# A nanobody against a helical surface of viral A-type inclusion protein

The binder covers a helical surface where methionines and a tyrosine lie among acidic side chains. This surface belongs to the target, a Bacteroidota protein annotated as viral A-type inclusion protein, and the sequence shown may be one domain of it.

Target sequence: MKNFIKLSALLVLVFVATSCDQKTDKEIETINAELMKGHDEIMPKTMMIADLKKNLLAAAEGKSEELKNQALEISTNLQKAEDDMYLWMENYGKAMNDVEDKTEKLKLYKELNTEVKSLKDLTVKSMDDAKRFVESNK

Starting nanobody (VHH): QVQLVESGGGLVQAGGSLRLSCAASGFTESINFMAWFRRAPGKEREFVAAIFGKTSNKFYTDSVKGRFTISRDHAKNTVSLQMNSLRPEDTAVYYCATPDIKKRKFYWGQGTRVTVSA

Predicted starting complex, target first:
């Protein structure tokens, strides 16, 4: 009786721990796939920002002060998008590699997932604004 | 000195195949992300394919899905791009690239030319 009860309690503890671990691992895996998708959508655009800033500044040369100020504002938004991408990647790397507690990792991954969606919007909008400015001021 | 060197470009007829390689040297840490970009004559650079993470997740631009395959050789520290069913619109200079997140910069190779004739 005693040994059967101890064995049954041990089996229940192992089953519960294994089930919780599997659920958390699956959530982390799911969110990580979304983070990687966001990274892959944004990173190629980020790598083009320097070229676009150069084109933007060239298109503003010789234009009115209002147009130069608009180009400066767009350039600032492009720079913010680039800086935010590097910061996001740094935080993603730390969450992936340096956080061992799975509950903390999951929390950070959820925050990064919200952030990557905002970062995508900023990146796309700032790049579209720059492309439109260049096209309008050839 | 960090360096990326592409190879394997050349002239090929439509429907043919080429295999590009990117050799990485001078890196102090394992390369976690490597991408191929291309620049066609008169066009901006565009994303082609990437390989990311320890599990080697692979990503492709839509126009090359099913035709191009990115792969990594950990022993040689190289990333390859197998390009099958080539089309004239695949004509470009192909570049490999990787970010250095800590230094906030990208390393680019010099590029390898691919010409696909009709």

Structures are computed rather than measured, as is every verdict on whether a mutation helps, harms or leaves binding unchanged. Numbering runs sequentially along each chain and follows no antibody scheme.

Initially, the binder's CDR1 and CDR2 loops cover target Met36, His39, Asp40 and Met43, while its framework meets Pro44, Met47, Met48 and Asp51. CDR3 spans from target Met43 and Met47 to Tyr86, Met89 and Glu90. Each design is made from, and compared with, the reference: the best design so far, beginning with the starting nanobody.

## CDR3 around target Tyr86 and Met47, with nearby CDR2

Design 1. Binder Asn57 in CDR2 grazes target Met36, while Arg104 in CDR3 rests against target Tyr86 and forms a salt bridge with Glu90. What does N57D/R104P do?

Result: It is predicted to bind more weakly and is dropped. No reliable pose emerges, so its contacts are unknown. Proline removes a positive charge and constrains the backbone, but either mutation could be responsible.

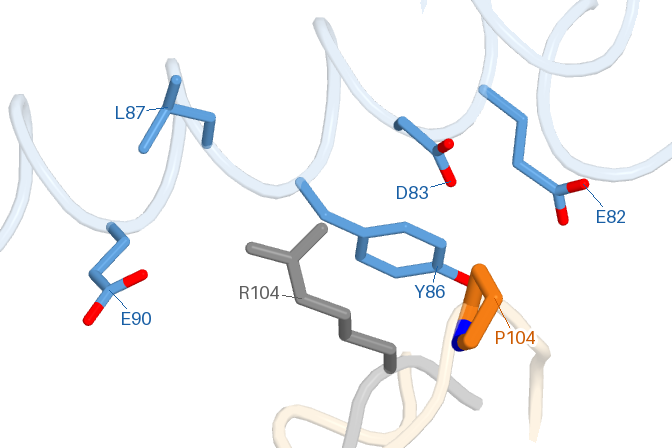
R104P overlaid on the reference pose, with the old side chain gray, the new one orange and target residues, including Tyr86 and Glu90, blue. Throughout, dashed lines are the polar contacts of just the one model drawn; the text goes by what most predictions agree on, which may be fewer bonds.

Design 2. Binder Ala97, at the base of CDR3, only brushes target Met47. How does the larger side chain of A97L fare?

Result: The design underperforms in silico, without a dependable pose, and Ala97 stays. Leucine suits methionine chemically, so a shortage of room is a plausible cause.

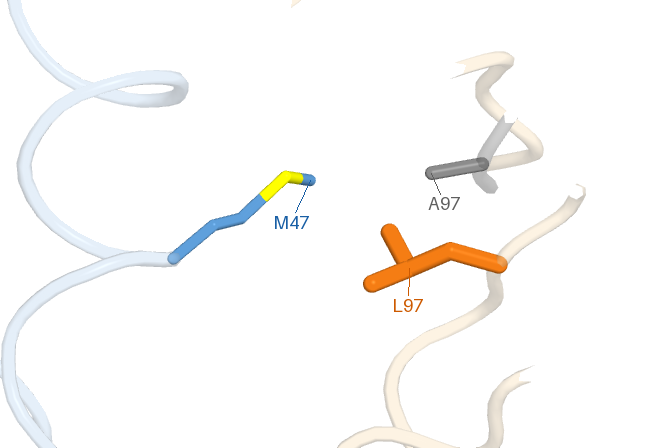
A97L beside target Met47.

Design 3. Binder Phe106 in CDR3 lies against target Met43, Met47 and Tyr86, sharing that tyrosine with binder Arg104. What follows from R104W/F106N?

Result: The pair is predicted to impair binding and is discarded. Its placement is uncertain, though small, polar asparagine probably substitutes poorly for a ring among hydrophobic neighbours. Tryptophan may also contribute.

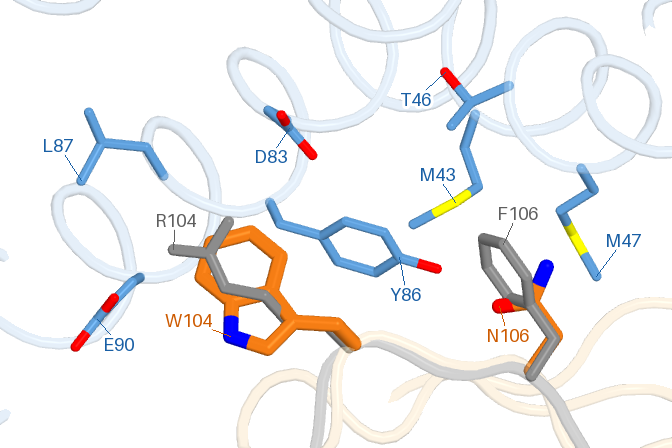
R104W/F106N overlaid on the reference pose near target Met43, Met47, Tyr86 and Glu90.

Design 4. What if R104W alone replaces the arginine touching target Tyr86 and Glu90?

Result: Predicted binding is weaker, with no trustworthy pose, so the reference stands. Tryptophan is thus unfavorable even with binder Phe106 intact, perhaps through its bulk or lack of charge.

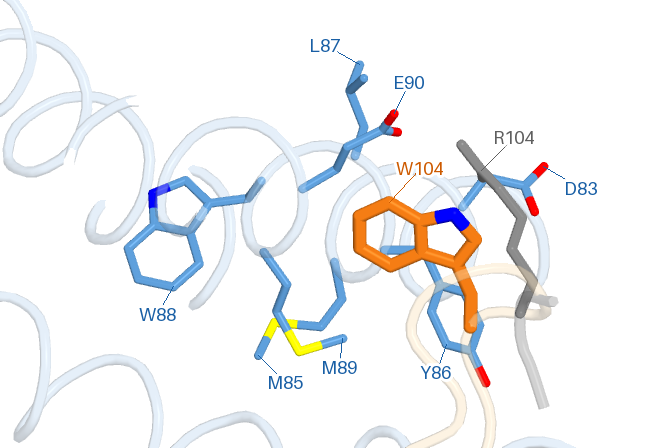
R104W overlaid on the reference pose near target Tyr86, Met89 and Glu90.

Design 5. How does R104F, with a single aromatic ring, compare with arginine against target Tyr86 and Glu90?

Result: The modelled interface deteriorates, and arginine stays. Phenylalanine could in principle stack with tyrosine, but no convincing arrangement appears, and it offers nothing to the neighbouring acid.

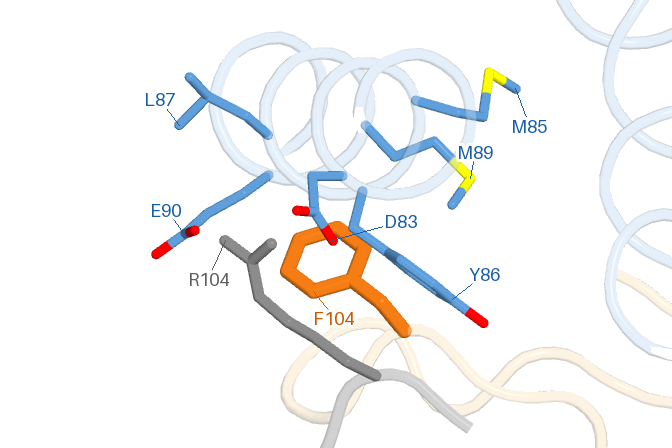
R104F overlaid on the reference pose near target Asp83, Tyr86 and Glu90.

Design 6. R104M keeps a long, flexible side chain where arginine meets target Tyr86 and Glu90. What is the effect?

Result: It is predicted to destabilize the complex and is set aside. The contacts are unresolved, but flexibility without charge seems insufficient.

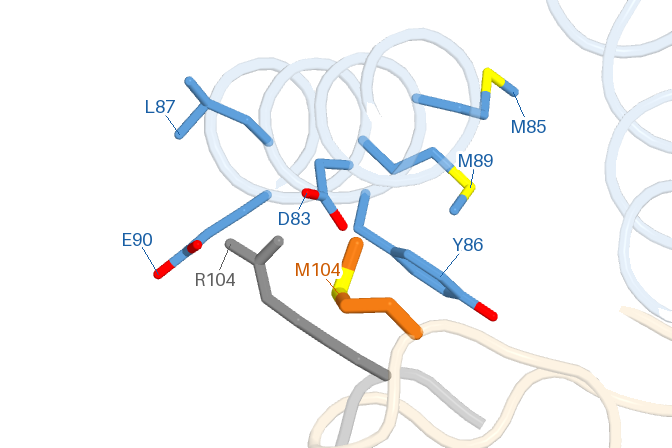
R104M overlaid on the reference pose near target Tyr86, Leu87 and Glu90.

Design 7. What happens when R104N exchanges the arginine at target Tyr86 and Glu90 for a polar amide?

Result: This design is predicted to bind more weakly, lacks a settled pose and is not kept. Asparagine can form hydrogen bonds, but it is neutral and may be too short.

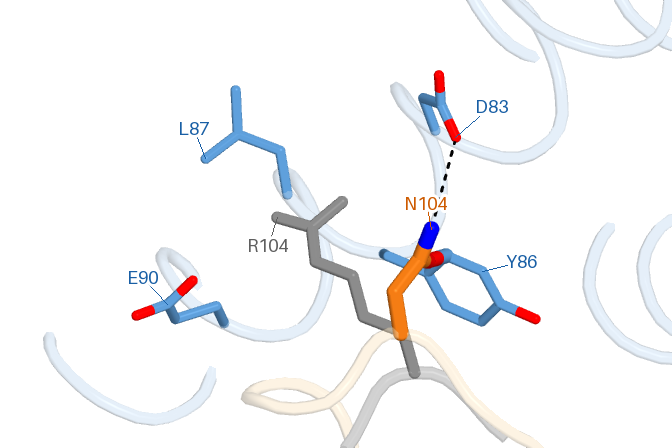
R104N beside target Asp83, Tyr86 and Glu90.

Design 8. Binder Phe59 in CDR2 leans on target Asp40. What comes of F59R/R104S, which adds a positive charge there and removes the one facing target Glu90?

Result: It underperforms in silico, leaving the reference unchanged. No reliable model supports a new salt bridge to Asp40, and the two mutations' effects cannot be separated.

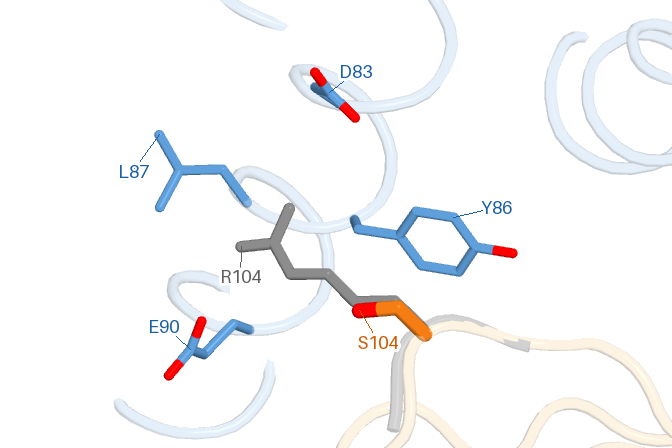
R104S overlaid on the reference pose near target Tyr86 and Glu90.

Design 9. N57L/R104Y replaces the binder's light contact with target Met36 and its arginine against Tyr86 and Glu90. How do leucine and tyrosine fare?

Result: Together they are predicted to impair binding, and neither is retained. The pose is unclear. Leucine might suit Met36, but any benefit could be masked by the change at binder position 104.

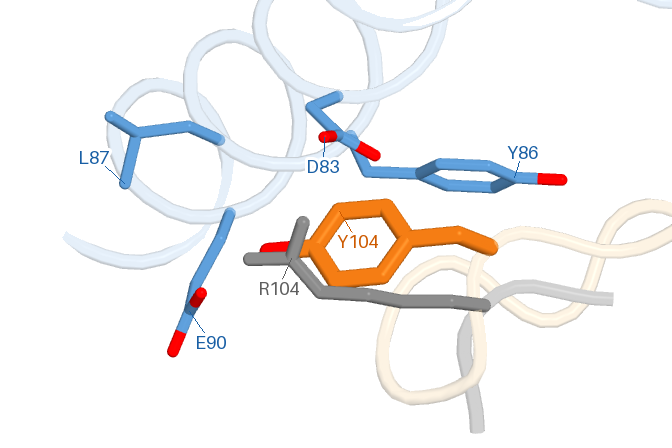
R104Y overlaid on the reference pose near target Tyr86 and Glu90.

Design 10. What does branched, hydrophobic R104I do in place of the arginine contacting target Tyr86 and Glu90?

Result: The modelled interface deteriorates, with no well-defined placement, and the reference holds. Isoleucine has less reach and no charge, which probably suits this acidic edge poorly.

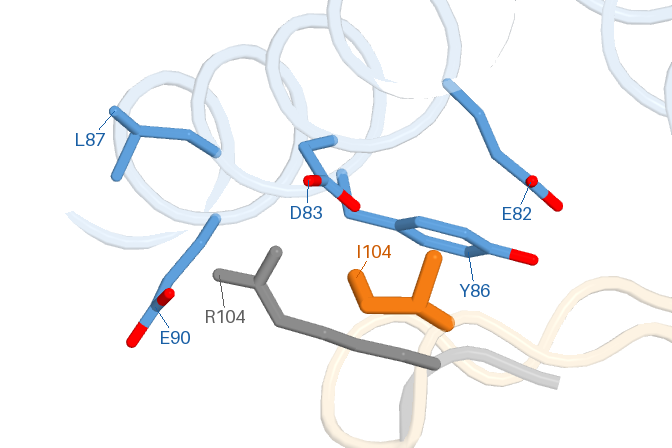
R104I overlaid on the reference pose near target Glu82, Asp83, Tyr86 and Glu90.

Design 11. F59Y/R104L adds a hydroxyl to the binder ring touching target Asp40 and puts leucine where arginine meets Tyr86 and Glu90. How does the complex respond?

Result: The pair is predicted to destabilize it and is dropped. Contacts cannot be assigned. The outcome resembles those of other neutral residues at binder position 104, and leaves Tyr59 itself unjudged.

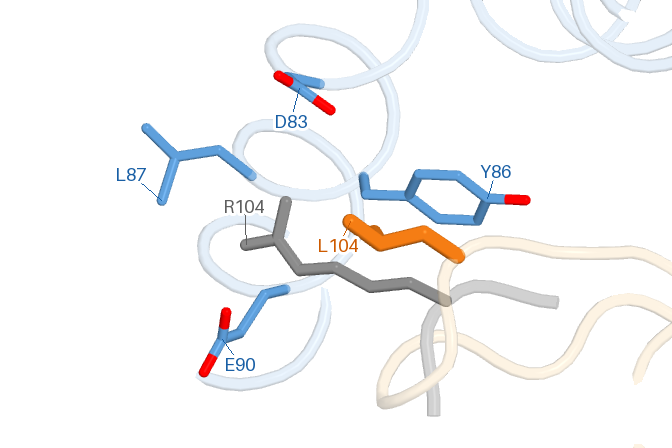
R104L overlaid on the reference pose near target Tyr86 and Glu90.

## CDR3 along target Met43, Met47 and Met89

Design 12. Binder Ala97 sits just within reach of target Met47. What about A97V, a smaller enlargement than leucine?

Result: Valine underperforms alanine in silico and gives no credible pose, so alanine remains. Both substitutions fit the idea that space at the loop's base is limited.

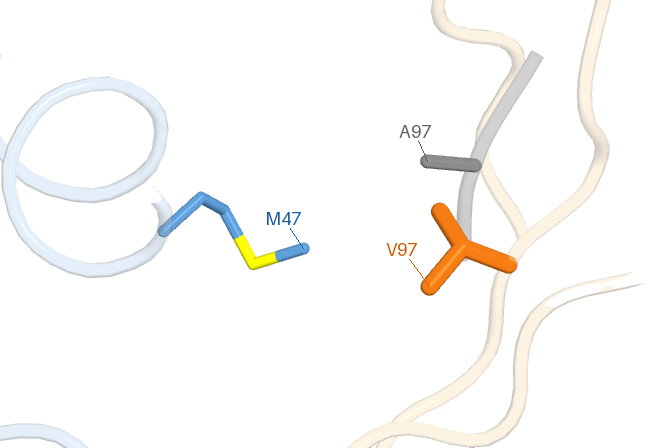
A97V beside target Met47.

Design 13. In CDR3, binder Ile101 touches target Met89 and Glu90, and binder Phe106 touches Met43, Met47 and Tyr86. What does enlarging both with I101Y/F106W do?

Result: The design is predicted to bind more weakly and is discarded. Larger rings may crowd the interface, though the uncertain geometry implicates neither in particular.

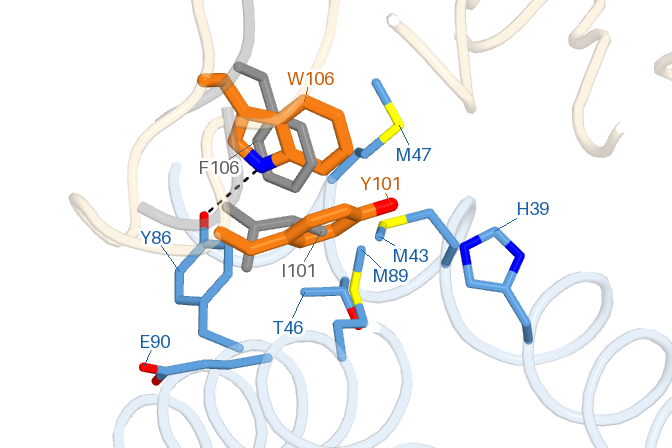
I101Y/F106W beside target Met43, Met47, Tyr86 and Met89.

Design 14. A97V/I101T alters the binder's marginal contact with target Met47 and its isoleucine against Met89 and Glu90. How does this combination behave?

Result: It is predicted to impair binding, with no dependable pose, and is not kept. Threonine gives up hydrophobic surface, but A97V is already unfavorable alone, so threonine's share is unknown.

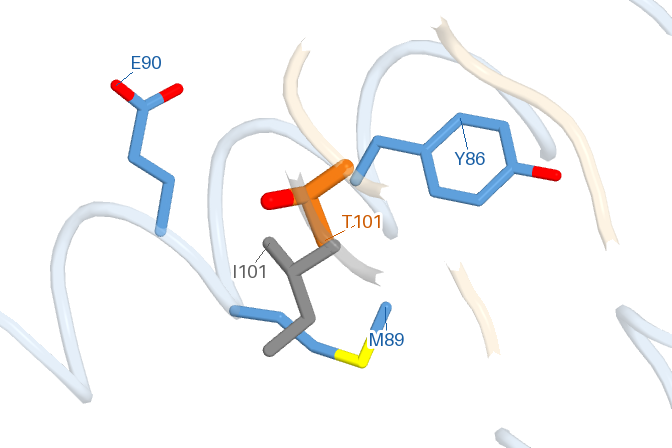
I101T beside target Tyr86, Met89 and Glu90.

Design 15. Binder Pro99 in CDR3 rests on target Met43. What happens with P99V?

Result: The design is predicted to bind far more tightly and becomes the reference. Val99 touches target Tyr86 as well as Met43, and binder Arg104 gains a backbone hydrogen bond with Tyr86. Removing proline's ring may let the loop settle more closely while preserving hydrophobic contact.

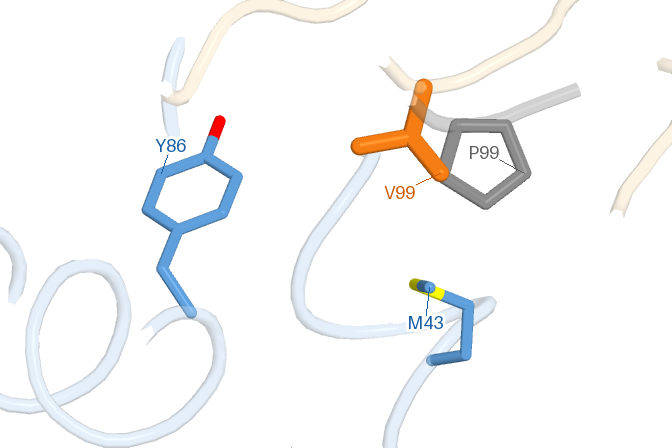
P99V beside target Met43 and Tyr86.

Design 16. With Val99 in place, binder Ile101 still meets target Met89 and Glu90, and binder Arg104 engages Tyr86 and Glu90. What does I101R/R104P do?

Result: The modelled interface deteriorates sharply, and both mutations are dropped. No reliable pose remains. Proline might disrupt the backbone hydrogen bond, while arginine might spoil the packing against Met89.

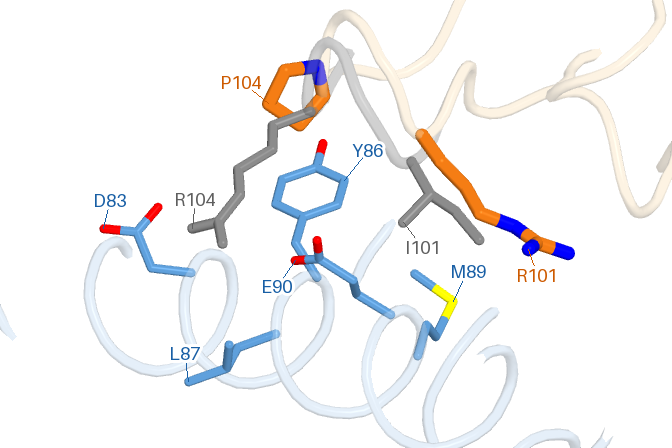
I101R/R104P overlaid on the reference pose near target Tyr86, Met89 and Glu90.

Design 17. What if I101R alone replaces the isoleucine against target Met89 and Glu90?

Result: It is predicted to bind far more weakly, with unresolved contacts, so Ile101 stays. Despite the nearby glutamate, this position seems better served by compact hydrophobic packing than by a positive charge.

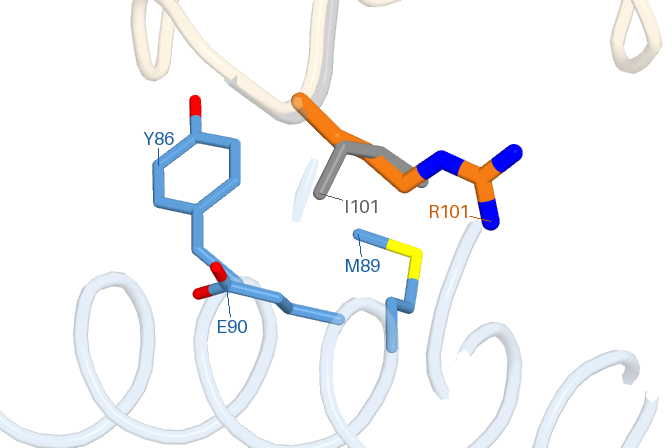
I101R overlaid on the reference pose near target Tyr86, Met89 and Glu90.

## The edges at target Asp40 and Glu90

Design 18. Binder Phe52 in CDR2, initially against target Met36, touches His39 in the reference. Binder Arg104 has its contact and backbone hydrogen bond with target Tyr86, plus the Glu90 salt bridge. What follows from F52Y/R104K?

Result: The pair is predicted to improve binding greatly, giving a new reference. Tyr52 keeps the His39 contact and also touches and hydrogen bonds to target Asp40. Lys104 preserves the Tyr86 interactions but loses the salt bridge, which is therefore dispensable here. The new hydroxyl plausibly helps, and lysine's charge may still suit the acidic surroundings, but neither mutation is tested alone.

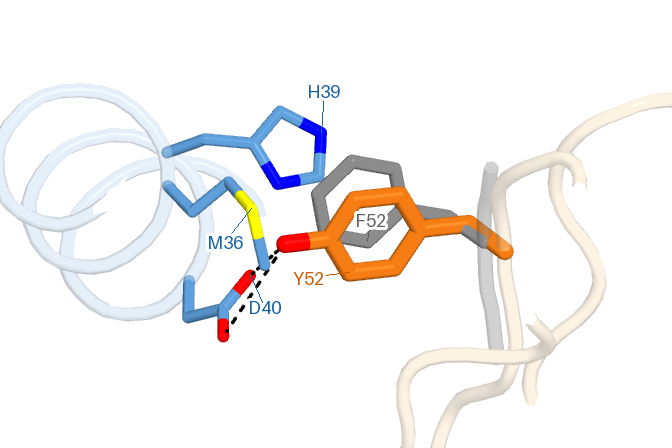
F52Y beside target Met36, His39 and Asp40.

## The whole interface

The best design overall carries F52Y/P99V/R104K. It has a confidently modelled interface and is predicted to bind far more tightly than the starting nanobody.

Final sequence: QVQLVESGGGLVQAGGSLRLSCAASGFTESINFMAWFRRAPGKEREFVAAIYGKTSNKFYTDSVKGRFTISRDHAKNTVSLQMNSLRPEDTAVYYCATVDIKKKKFYWGQGTRVTVSA

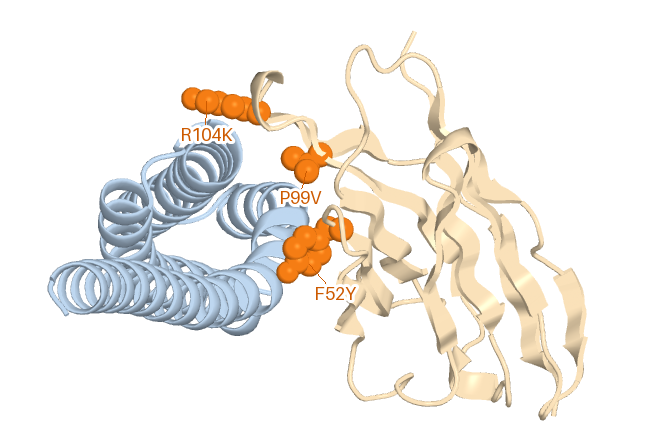
The final complex, with the target pale blue, the binder pale orange and the F52Y/P99V/R104K side chains as orange spheres.

The predictions favor a hydrophobic centre with polar partners at its edges. Binder Phe33, Phe37, Phe47, Phe59, Phe106 and Trp108 together cover target Met43, Pro44, Met47 and Met48, while binder Arg39 and Arg45 form salt bridges with target Asp51. None of these binder residues is mutated alone, so their importance is inferred from contacts.

In the binder's CDR3, the clearest preference is for valine over proline at 99. The predictions also favor small alanine at 97, hydrophobic isoleucine at 101, and a long, positive side chain at 104 beside target Tyr86. Lysine there is favored together with tyrosine at 52, which supplies a hydrogen bond to target Asp40. They argue against enlarging position 97, placing arginine at 101, or giving 104 a neutral side chain, whether aromatic, aliphatic or polar.